# Nanobody variants against an actinomycete acyl carrier protein

Target, an acyl carrier protein from Actinomycetes: MSSESSELDQLRAWVTSRAADLPPGGLTDDLPLLSGRHLTSLHIPELILLLERLRRRVIDVESLGAGDFRDVATIAARFLDTETEGAGT

Starting nanobody: QLQLVESGGGLVQAGGSMRLSCAASRNIAHMLVGWHRQAPGKQRELVAKILLEITSYADSVKGRFTISRDNTKNTVYLQMNSLKVEDTAVYYCAAYDFIDFQEYWGQGTQVTVSS

Predicted complex (target, then binder):
């Protein structure tokens, strides 16, 4: 079982279940989550707990910024891609 | 912005108990709050954290330490039981606010466990 596929599907399902005002076509991986007001900063704590469970490793919050939660694709690349950690310059 | 003040540290005998408090200057219910410690000559390490209702602990303290929160007092606690000499450290409270993506630290409180 591919861990990337299963983890990403779980992330998509979680976002879909929490997000407000999704477009008629539903959630896309490039849908702006915070700036588009589909999620709020109050969802981020629960999202962090989900991501720690999916990745089985603590998230180092010292390196986080608002851009890390822009959309599903960004979240997945930042937290679910175990071959890279943190954004390059 | 946010001020954190630790209290409750001091000298304690091995096998004893101690409770640390981290009082916040405003509401921290949405924040990740953690207790960290730094022993002499070592790097600072996370001991316990609480986010919403979910707690987690470093392996070295599981079963002995308990983190808890009282949101009506904007205070997070660390109950430390069965203390060991190796628990001797400066303990810091830290809070991370996901609204502004800022991390806040207290000044630290010394815990010294004597044999």
């Amino acid at each position: 079982m591919s861990s990337e596929s299963s983890e990403l599907d779980q992330l998509r399902a979680w976002v879909t279940s929490r997000a407000a005002d999704l477009p008629p076509g539903g959630l896309t991986d490039d849908l702006p989550l915070l700036s588009g007001r589909h999620l709020t900063s109050l969802h981020i704590p629960e999202l962090i707990l989900l991501l720690e469970r999916l990745r089985r490793r603590v998230i180092d919050v010292e390196s986080l910024g608002a851009g890390d939660f822009r959309d599903v694709a960004t979240i997945a690349a930042r937290f679910l891609d175990t071959e890279t950690e943190g954004a390059g310059t | 912005q946010l001020q954190l003040v630790e209290s409750g540290g001091g000298l304690v005998q091995a096998g004893g108990s101690m409770r640390l408090s981290c009082a916040a200057s405003r509401n921290i219910a949405h924040m990740l709050v953690g207790w960290h410690r730094q022993a002499p000559g070592k790097q600072r390490e996370l001991v316990a954290k609480i986010l919403l209702e979910i707690t987690s602990y470093a392996d070295s303290v599981k079963g002995r330490f308990t983190i808890s929160r009282d949101n009506t007092k904007n205070t997070v606690y660390l109950q430390m039981n069965s203390l060991k000499v190796e628990d001797t450290a400066v303990y810091y409270c830290a809070a991370y606010d996901f609204i502004d993506f800022q991390e806040y630290w207290g000044q630290g409180t010394q815990v010294t466990v004597s044999s």

The site is mostly helical. One stretch of the target presents S41, L42, I44, P45, E46, I48 and L49. Another presents V61, E62, A66 and F69, with L64 and G65 in a connecting loop. The surface is largely hydrophobic, with negative charge at E46 and E62. The nanobody's CDR2 loop lies against the first stretch, CDR3 spans both, and CDR1 reaches target V61.

Every structure and binding outcome here comes from a predictive model, and none has been measured. Residues are numbered sequentially along each chain, without an antibody numbering scheme. Each design is compared with the parent sequence, meaning the best variant up to that point, and all substitutions are in the binder.

## CDR3 and the edges of the site

What does E103S do in CDR3?

Prediction: The design is superior by the score. Binder E103 lies against target E62, bringing negative charges close together, whereas the neutral serine forms a hydrogen bond with E62. Relief of repulsion probably explains the gain, which comes even though binder Y96 loses its hydrogen bond to the backbone of target L64. E103S is carried forward.

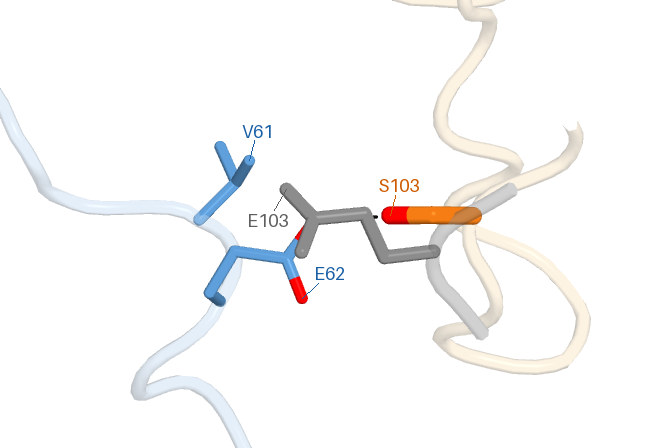
E103S near target V61 and E62, with the old side chain in gray, the new one in orange and target residues in blue. These views use one predicted model apiece and draw its polar contacts as dashes; the description keeps to bonds found in a majority of the models.

How does I99A, also in CDR3, compare?

Prediction: This substitution is expected to help. In the parent sequence, I99 only grazes target S41 and L42, and alanine keeps a faint contact with S41. The contacts do not clearly explain the gain, although a bulky hydrophobic group with so little to bury against may be a liability. I99A joins E103S in the parent sequence.

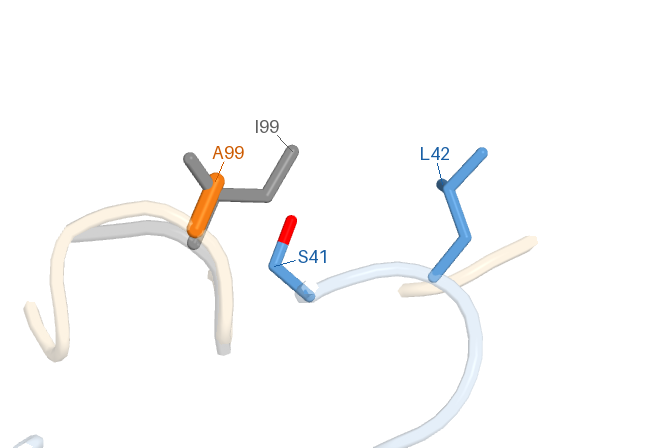
I99A beside target S41 and L42.

## The helix face around target P45

What follows when F98Y adds a hydroxyl to a CDR3 ring?

Prediction: The design is about level by the score. Binder F98 rests on target I44, P45, I48 and V61. Tyrosine keeps these partners and reaches target L64, while binder F101 loses contact with target I44. The position appears to accept either ring, and the parent sequence keeps F98.

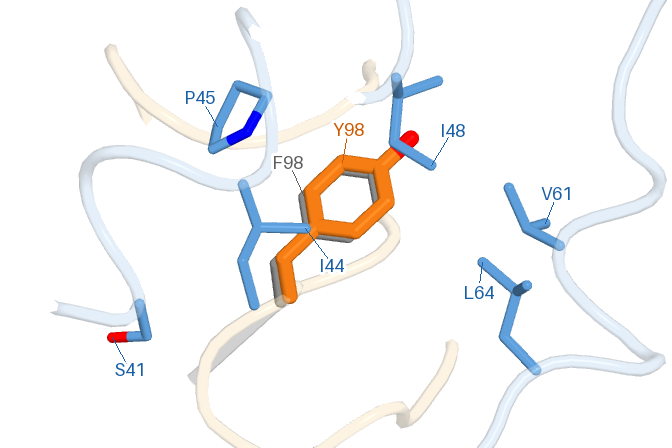
F98Y among target I44, P45, I48, V61 and L64.

How does L51Y fare in CDR2?

Prediction: It is far inferior by the score, so L51 stays. Leucine fits against target P45, I48 and L49. Tyrosine instead meets P45 and E46 and hydrogen-bonds to the backbone of target L42, while binder H30 and L52 lose packing contacts. New polar links elsewhere, including a salt bridge from binder R44 to target E62, apparently cannot make up for the disturbed hydrophobic fit.

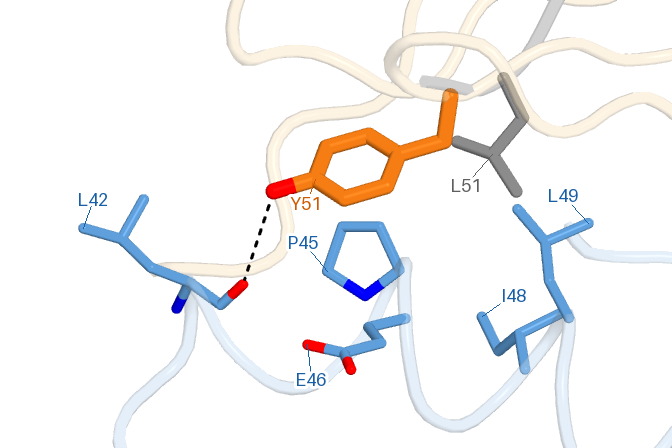
L51Y with target L42, P45, E46, I48 and L49.

## Around target V61 and E62

What happens when Y96F removes a hydroxyl in CDR3?

Prediction: The design is superior by the score. In the parent sequence, Y96 contacts target V61 and hydrogen-bonds to its backbone. Phenylalanine gives up that bond and lies against both V61 and E62, and the hydrogen bond from binder S103 to target E62 also disappears. Ring packing may matter more here than those polar links. Y96F is carried forward with E103S+I99A.

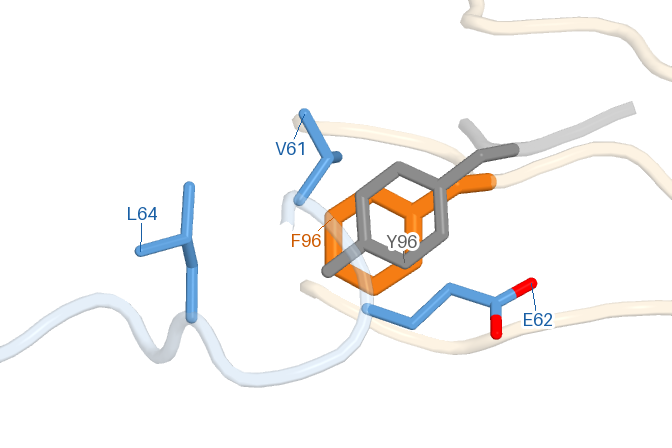
Y96F next to target V61, E62 and L64.

What is the effect of F96G at the same position?

Prediction: It is expected to hurt greatly, and F96 is retained. With no side chain to replace the ring on target V61 and E62, glycine makes no lasting contact. Binder F98 also loses target V61, which suggests that the ring at position 96 helps organize the neighbouring part of CDR3.

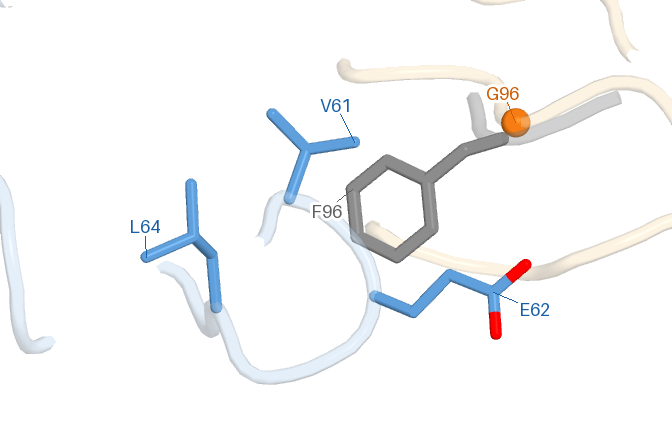
F96G with target V61, E62 and L64.

Where does L32F, in CDR1, rank?

Prediction: It roughly ties with the parent sequence. Binder L32 touches target V61, and the larger phenylalanine extends that contact to target E62. There seems to be room for a ring, but the added reach brings no predicted benefit, so L32 remains.

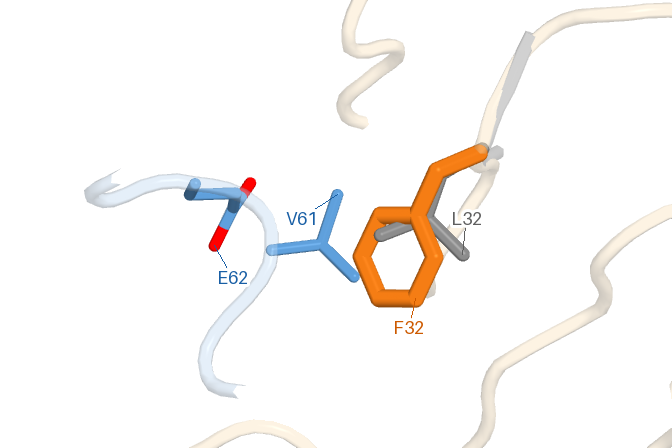
L32F facing target V61 and E62.

What does S103D do in CDR3?

Prediction: By the score, this design is inferior and is set aside. Serine now only brushes target E62, while aspartate places a negative charge near it. Both acidic residues tried at binder position 103 rank below serine, pointing to charge repulsion as the likely cause.

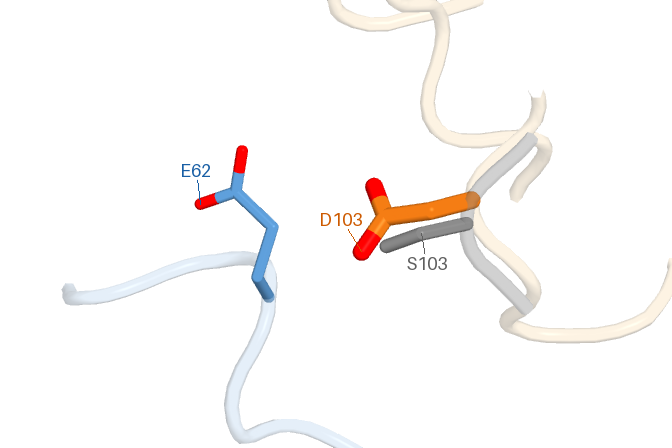
S103D near target E62.

## The CDR1 and CDR2 flanks

How does H30V in CDR1 affect the design?

Prediction: The substitution is expected to hurt. Binder H30 sits against target L42, whereas valine makes only glancing contact with target L42 and P45. The shorter, branched side chain probably cannot cover the leucine as the flat histidine ring does, despite being more hydrophobic. H30 is kept.

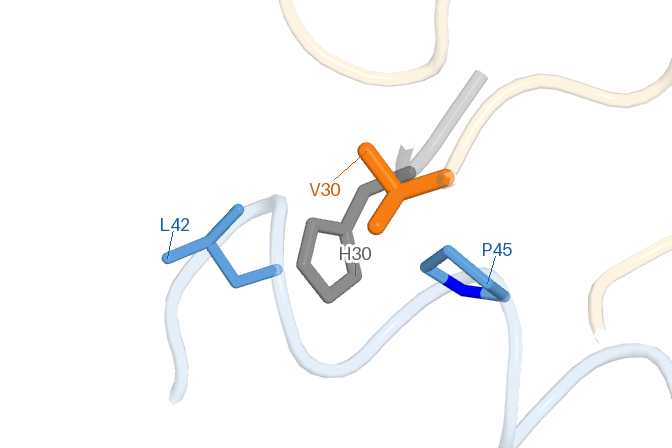
H30V beside target L42 and P45.

What comes of adding a positive charge to CDR2 with T55K?

Prediction: The score is essentially unchanged, and so the parent sequence stands. Neither threonine nor lysine holds a steady contact with the target, leaving the new charge without an evident partner. Binder F96 loses its contact with target E62, at no apparent cost.

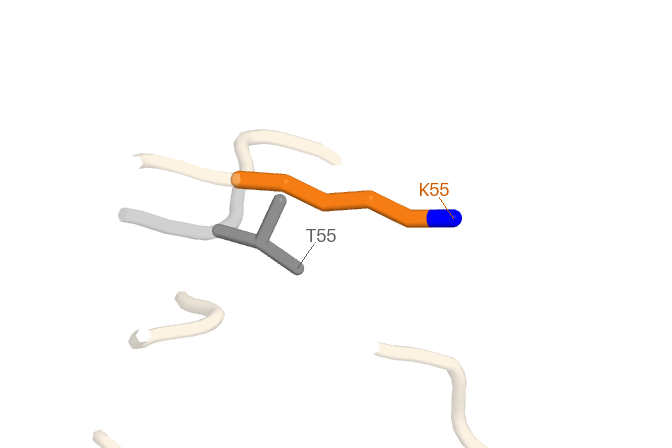
T55K, with no target residue close enough to be drawn.

## Across the hydrophobic surface, from target F69 to L49

What does F101H do in CDR3?

Prediction: The design is far inferior by the score and is dropped. Binder F101 covers a patch formed by target I44, L64, G65, A66 and F69. With histidine, the model cannot place the nanobody reliably, so no new contacts can be described. A smaller, more polar ring is plausibly a poor match for this nonpolar patch.

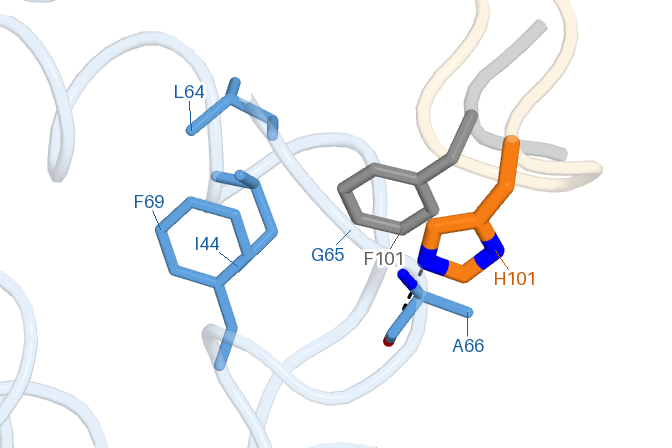
F101H with target I44, L64, G65, A66 and F69.

How does L51Y fare now that the parent sequence includes Y96F?

Prediction: Again it is expected to hurt badly. Leucine contacts target P45, I48 and L49, and this time the tyrosine variant has no dependable binding arrangement. A large penalty in both backgrounds suggests that the bulky, hydroxyl-bearing ring itself suits this CDR2 position poorly. L51 stays.

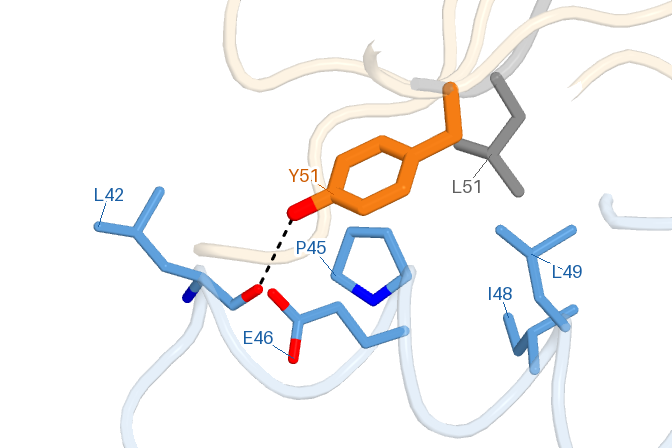
L51Y alongside target L42, P45, E46, I48 and L49.

What is the outcome of F101M in CDR3?

Prediction: This design is comparable by the score, and F101 is kept. Methionine holds target A66 and F69 but gives up I44, L64 and G65. Elsewhere, binder L32 and L46 gain contact with target D60, and binder R44 forms a salt bridge with target E62, while binder H30, L52 and F96 lose some packing. Compared with histidine, the result suggests that hydrophobic character matters more here than a ring, though the shifted contacts may also compensate.

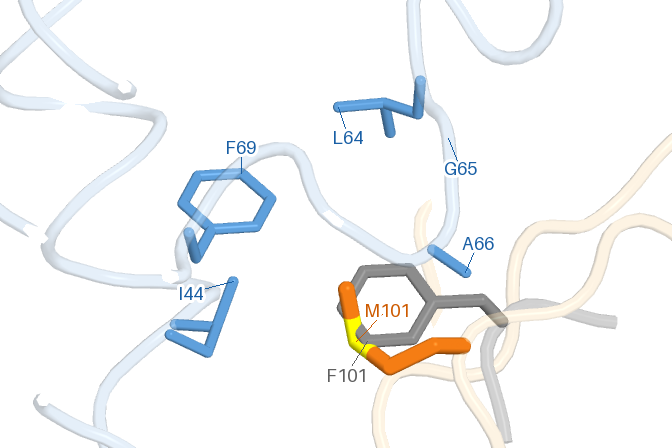
F101M among target I44, L64, G65, A66 and F69.

And what does methionine do nearby, as F98M?

Prediction: It is expected to hurt severely, so the parent sequence is unchanged. Binder F98 bridges the two stretches of the site, linking target I44, P45 and I48 with V61. The methionine variant yields no trustworthy model of the complex. Since tyrosine is tolerated, this position probably needs a broad, rigid ring.

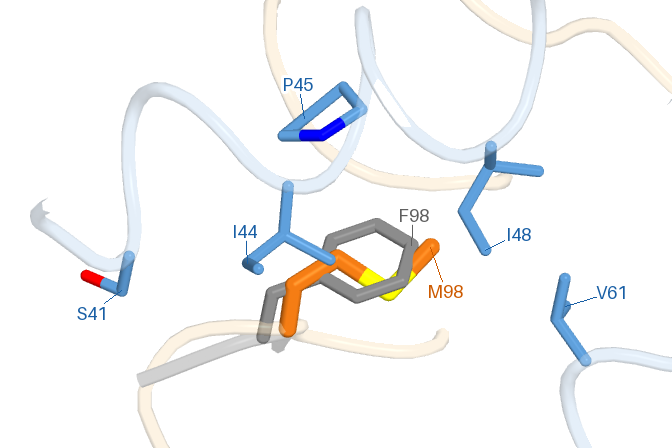
F98M near target I44, P45, I48 and V61.

## Between target V61 and the P45 helix

Where does F96A, in CDR3, rank?

Prediction: By the score it is far inferior, and it is not carried forward. Alanine scarcely reaches target V61, where phenylalanine covers both V61 and E62. A salt bridge appears between binder K49 and target E52, but it does not seem to offset the missing ring.

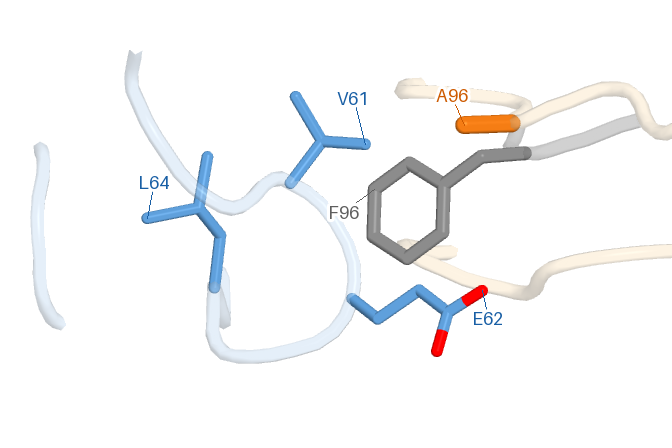
F96A beside target V61, E62 and L64.

How does L32M in CDR1 compare?

Prediction: The design is inferior by the score, and L32 remains. Methionine contacts target V61 just as leucine does, while binder F96 loses target E62. That same loss accompanies T55K and F101M without a penalty, so the contacts leave this result unexplained. Methionine's greater flexibility, relative to leucine or phenylalanine, is one possible cause.

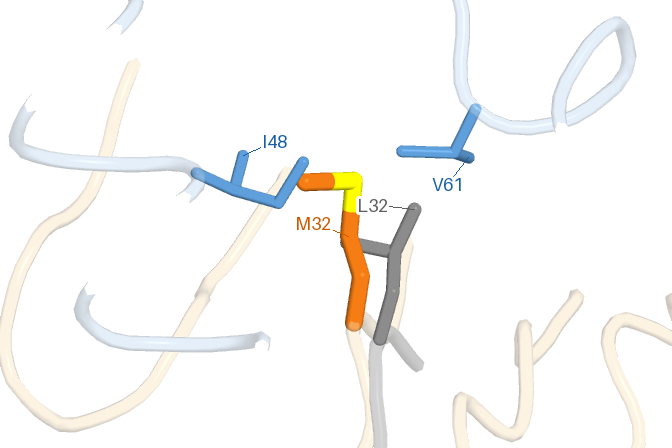
L32M with target I48 and V61.

What happens when L51Q puts an amide in CDR2?

Prediction: The substitution is expected to hurt greatly and is not kept. Glutamine retains target P45 and L49 and hydrogen-bonds to the P45 backbone, but it loses I48. Binder F98 also leaves target I48, and binder L52 and F96 lose some packing, although binder K49 gains a salt bridge with target E52. As with tyrosine, polar links appear to be a poor exchange for leucine's nonpolar fit.

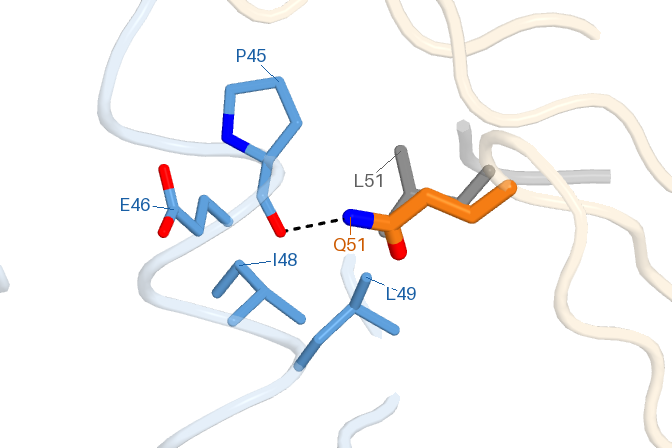
L51Q facing target P45, E46, I48 and L49.

What does F98I do in CDR3?

Prediction: This design is far inferior by the score, so F98 stays. Phenylalanine spans target I44, P45, I48 and V61, whereas isoleucine leaves the nanobody's placement uncertain. Together with the methionine result, this suggests that hydrophobicity alone is not enough and that the ring's size and flat shape matter.

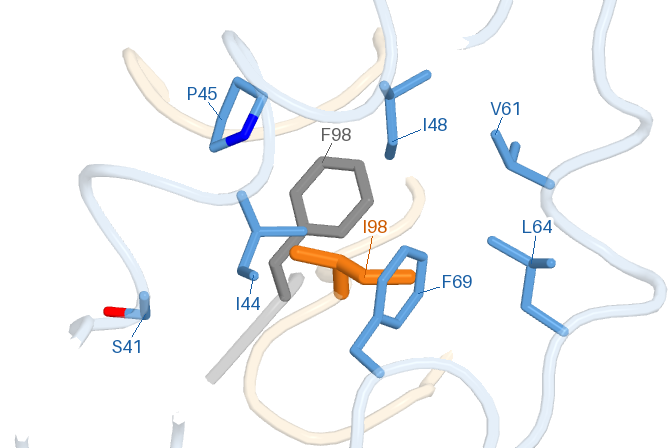
F98I among target I44, P45, I48, V61, L64 and F69.

How does F96M fare in the same loop?

Prediction: It is expected to hurt substantially, and F96 is retained. Methionine still touches target V61, but contacts L64 in place of E62. That exchange alone hardly explains so large a drop. Glycine, alanine and methionine all fall far below phenylalanine, so an aromatic ring is the likely requirement.

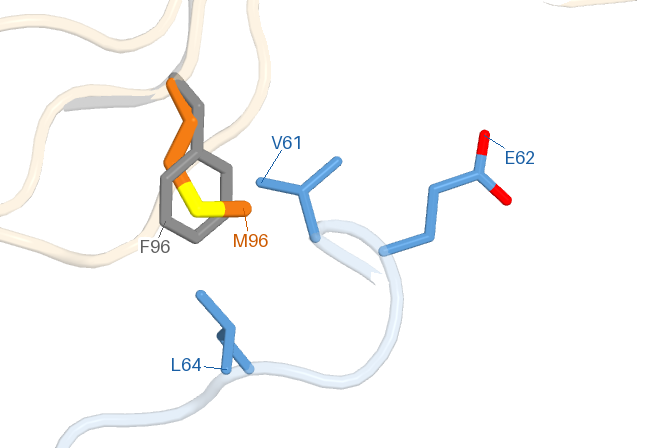
F96M next to target V61, E62 and L64.

## The whole interface

The best design carries Y96F+I99A+E103S, all in CDR3. It is far superior to the starting nanobody by the score, and its interface is predicted with confidence.

Final sequence: QLQLVESGGGLVQAGGSMRLSCAASRNIAHMLVGWHRQAPGKQRELVAKILLEITSYADSVKGRFTISRDNTKNTVYLQMNSLKVEDTAVYYCAAFDFADFQSYWGQGTQVTVSS

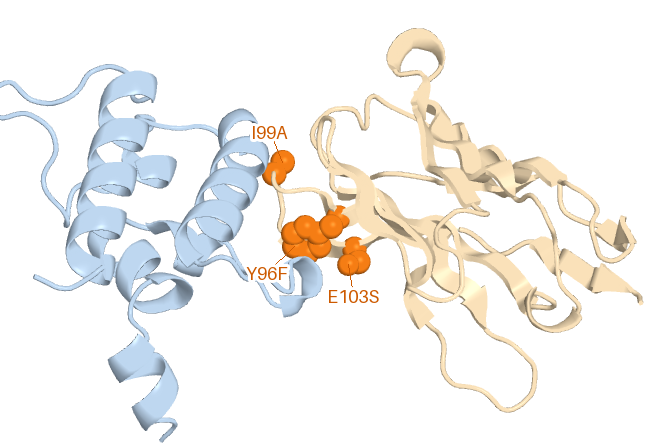
The final complex, with the target in pale blue, the binder in pale orange and the side chains changed by Y96F+I99A+E103S as orange spheres.

The predictions favor a binder that covers this target's hydrophobic surface with closely fitting side chains, chiefly at binder positions 51, 96, 98 and 101. Position 51 favors leucine against target P45, I48 and L49. Position 96 favors phenylalanine over target V61 and E62, and position 98 favors phenylalanine or tyrosine between the target's P45 helix and V61. Position 101 accepts a large hydrophobic residue, phenylalanine or methionine, against target A66 and F69.

Around that core, the predictions favor binder H30 on target L42, and leucine or phenylalanine at binder position 32 on target V61. Binder L52 and I54 also contact target L49, though no design tests them. At the edges, small neutral residues do best: alanine at binder position 99 and serine at 103.

The predictions argue against an acidic residue at binder position 103, near target E62, and against removing the rings at 96 or 98. They also disfavor tyrosine or glutamine at 51, histidine at 101, valine at 30 and methionine at 32. An extra hydrogen bond or salt bridge is not expected to improve a design that gives up hydrophobic fit to make it.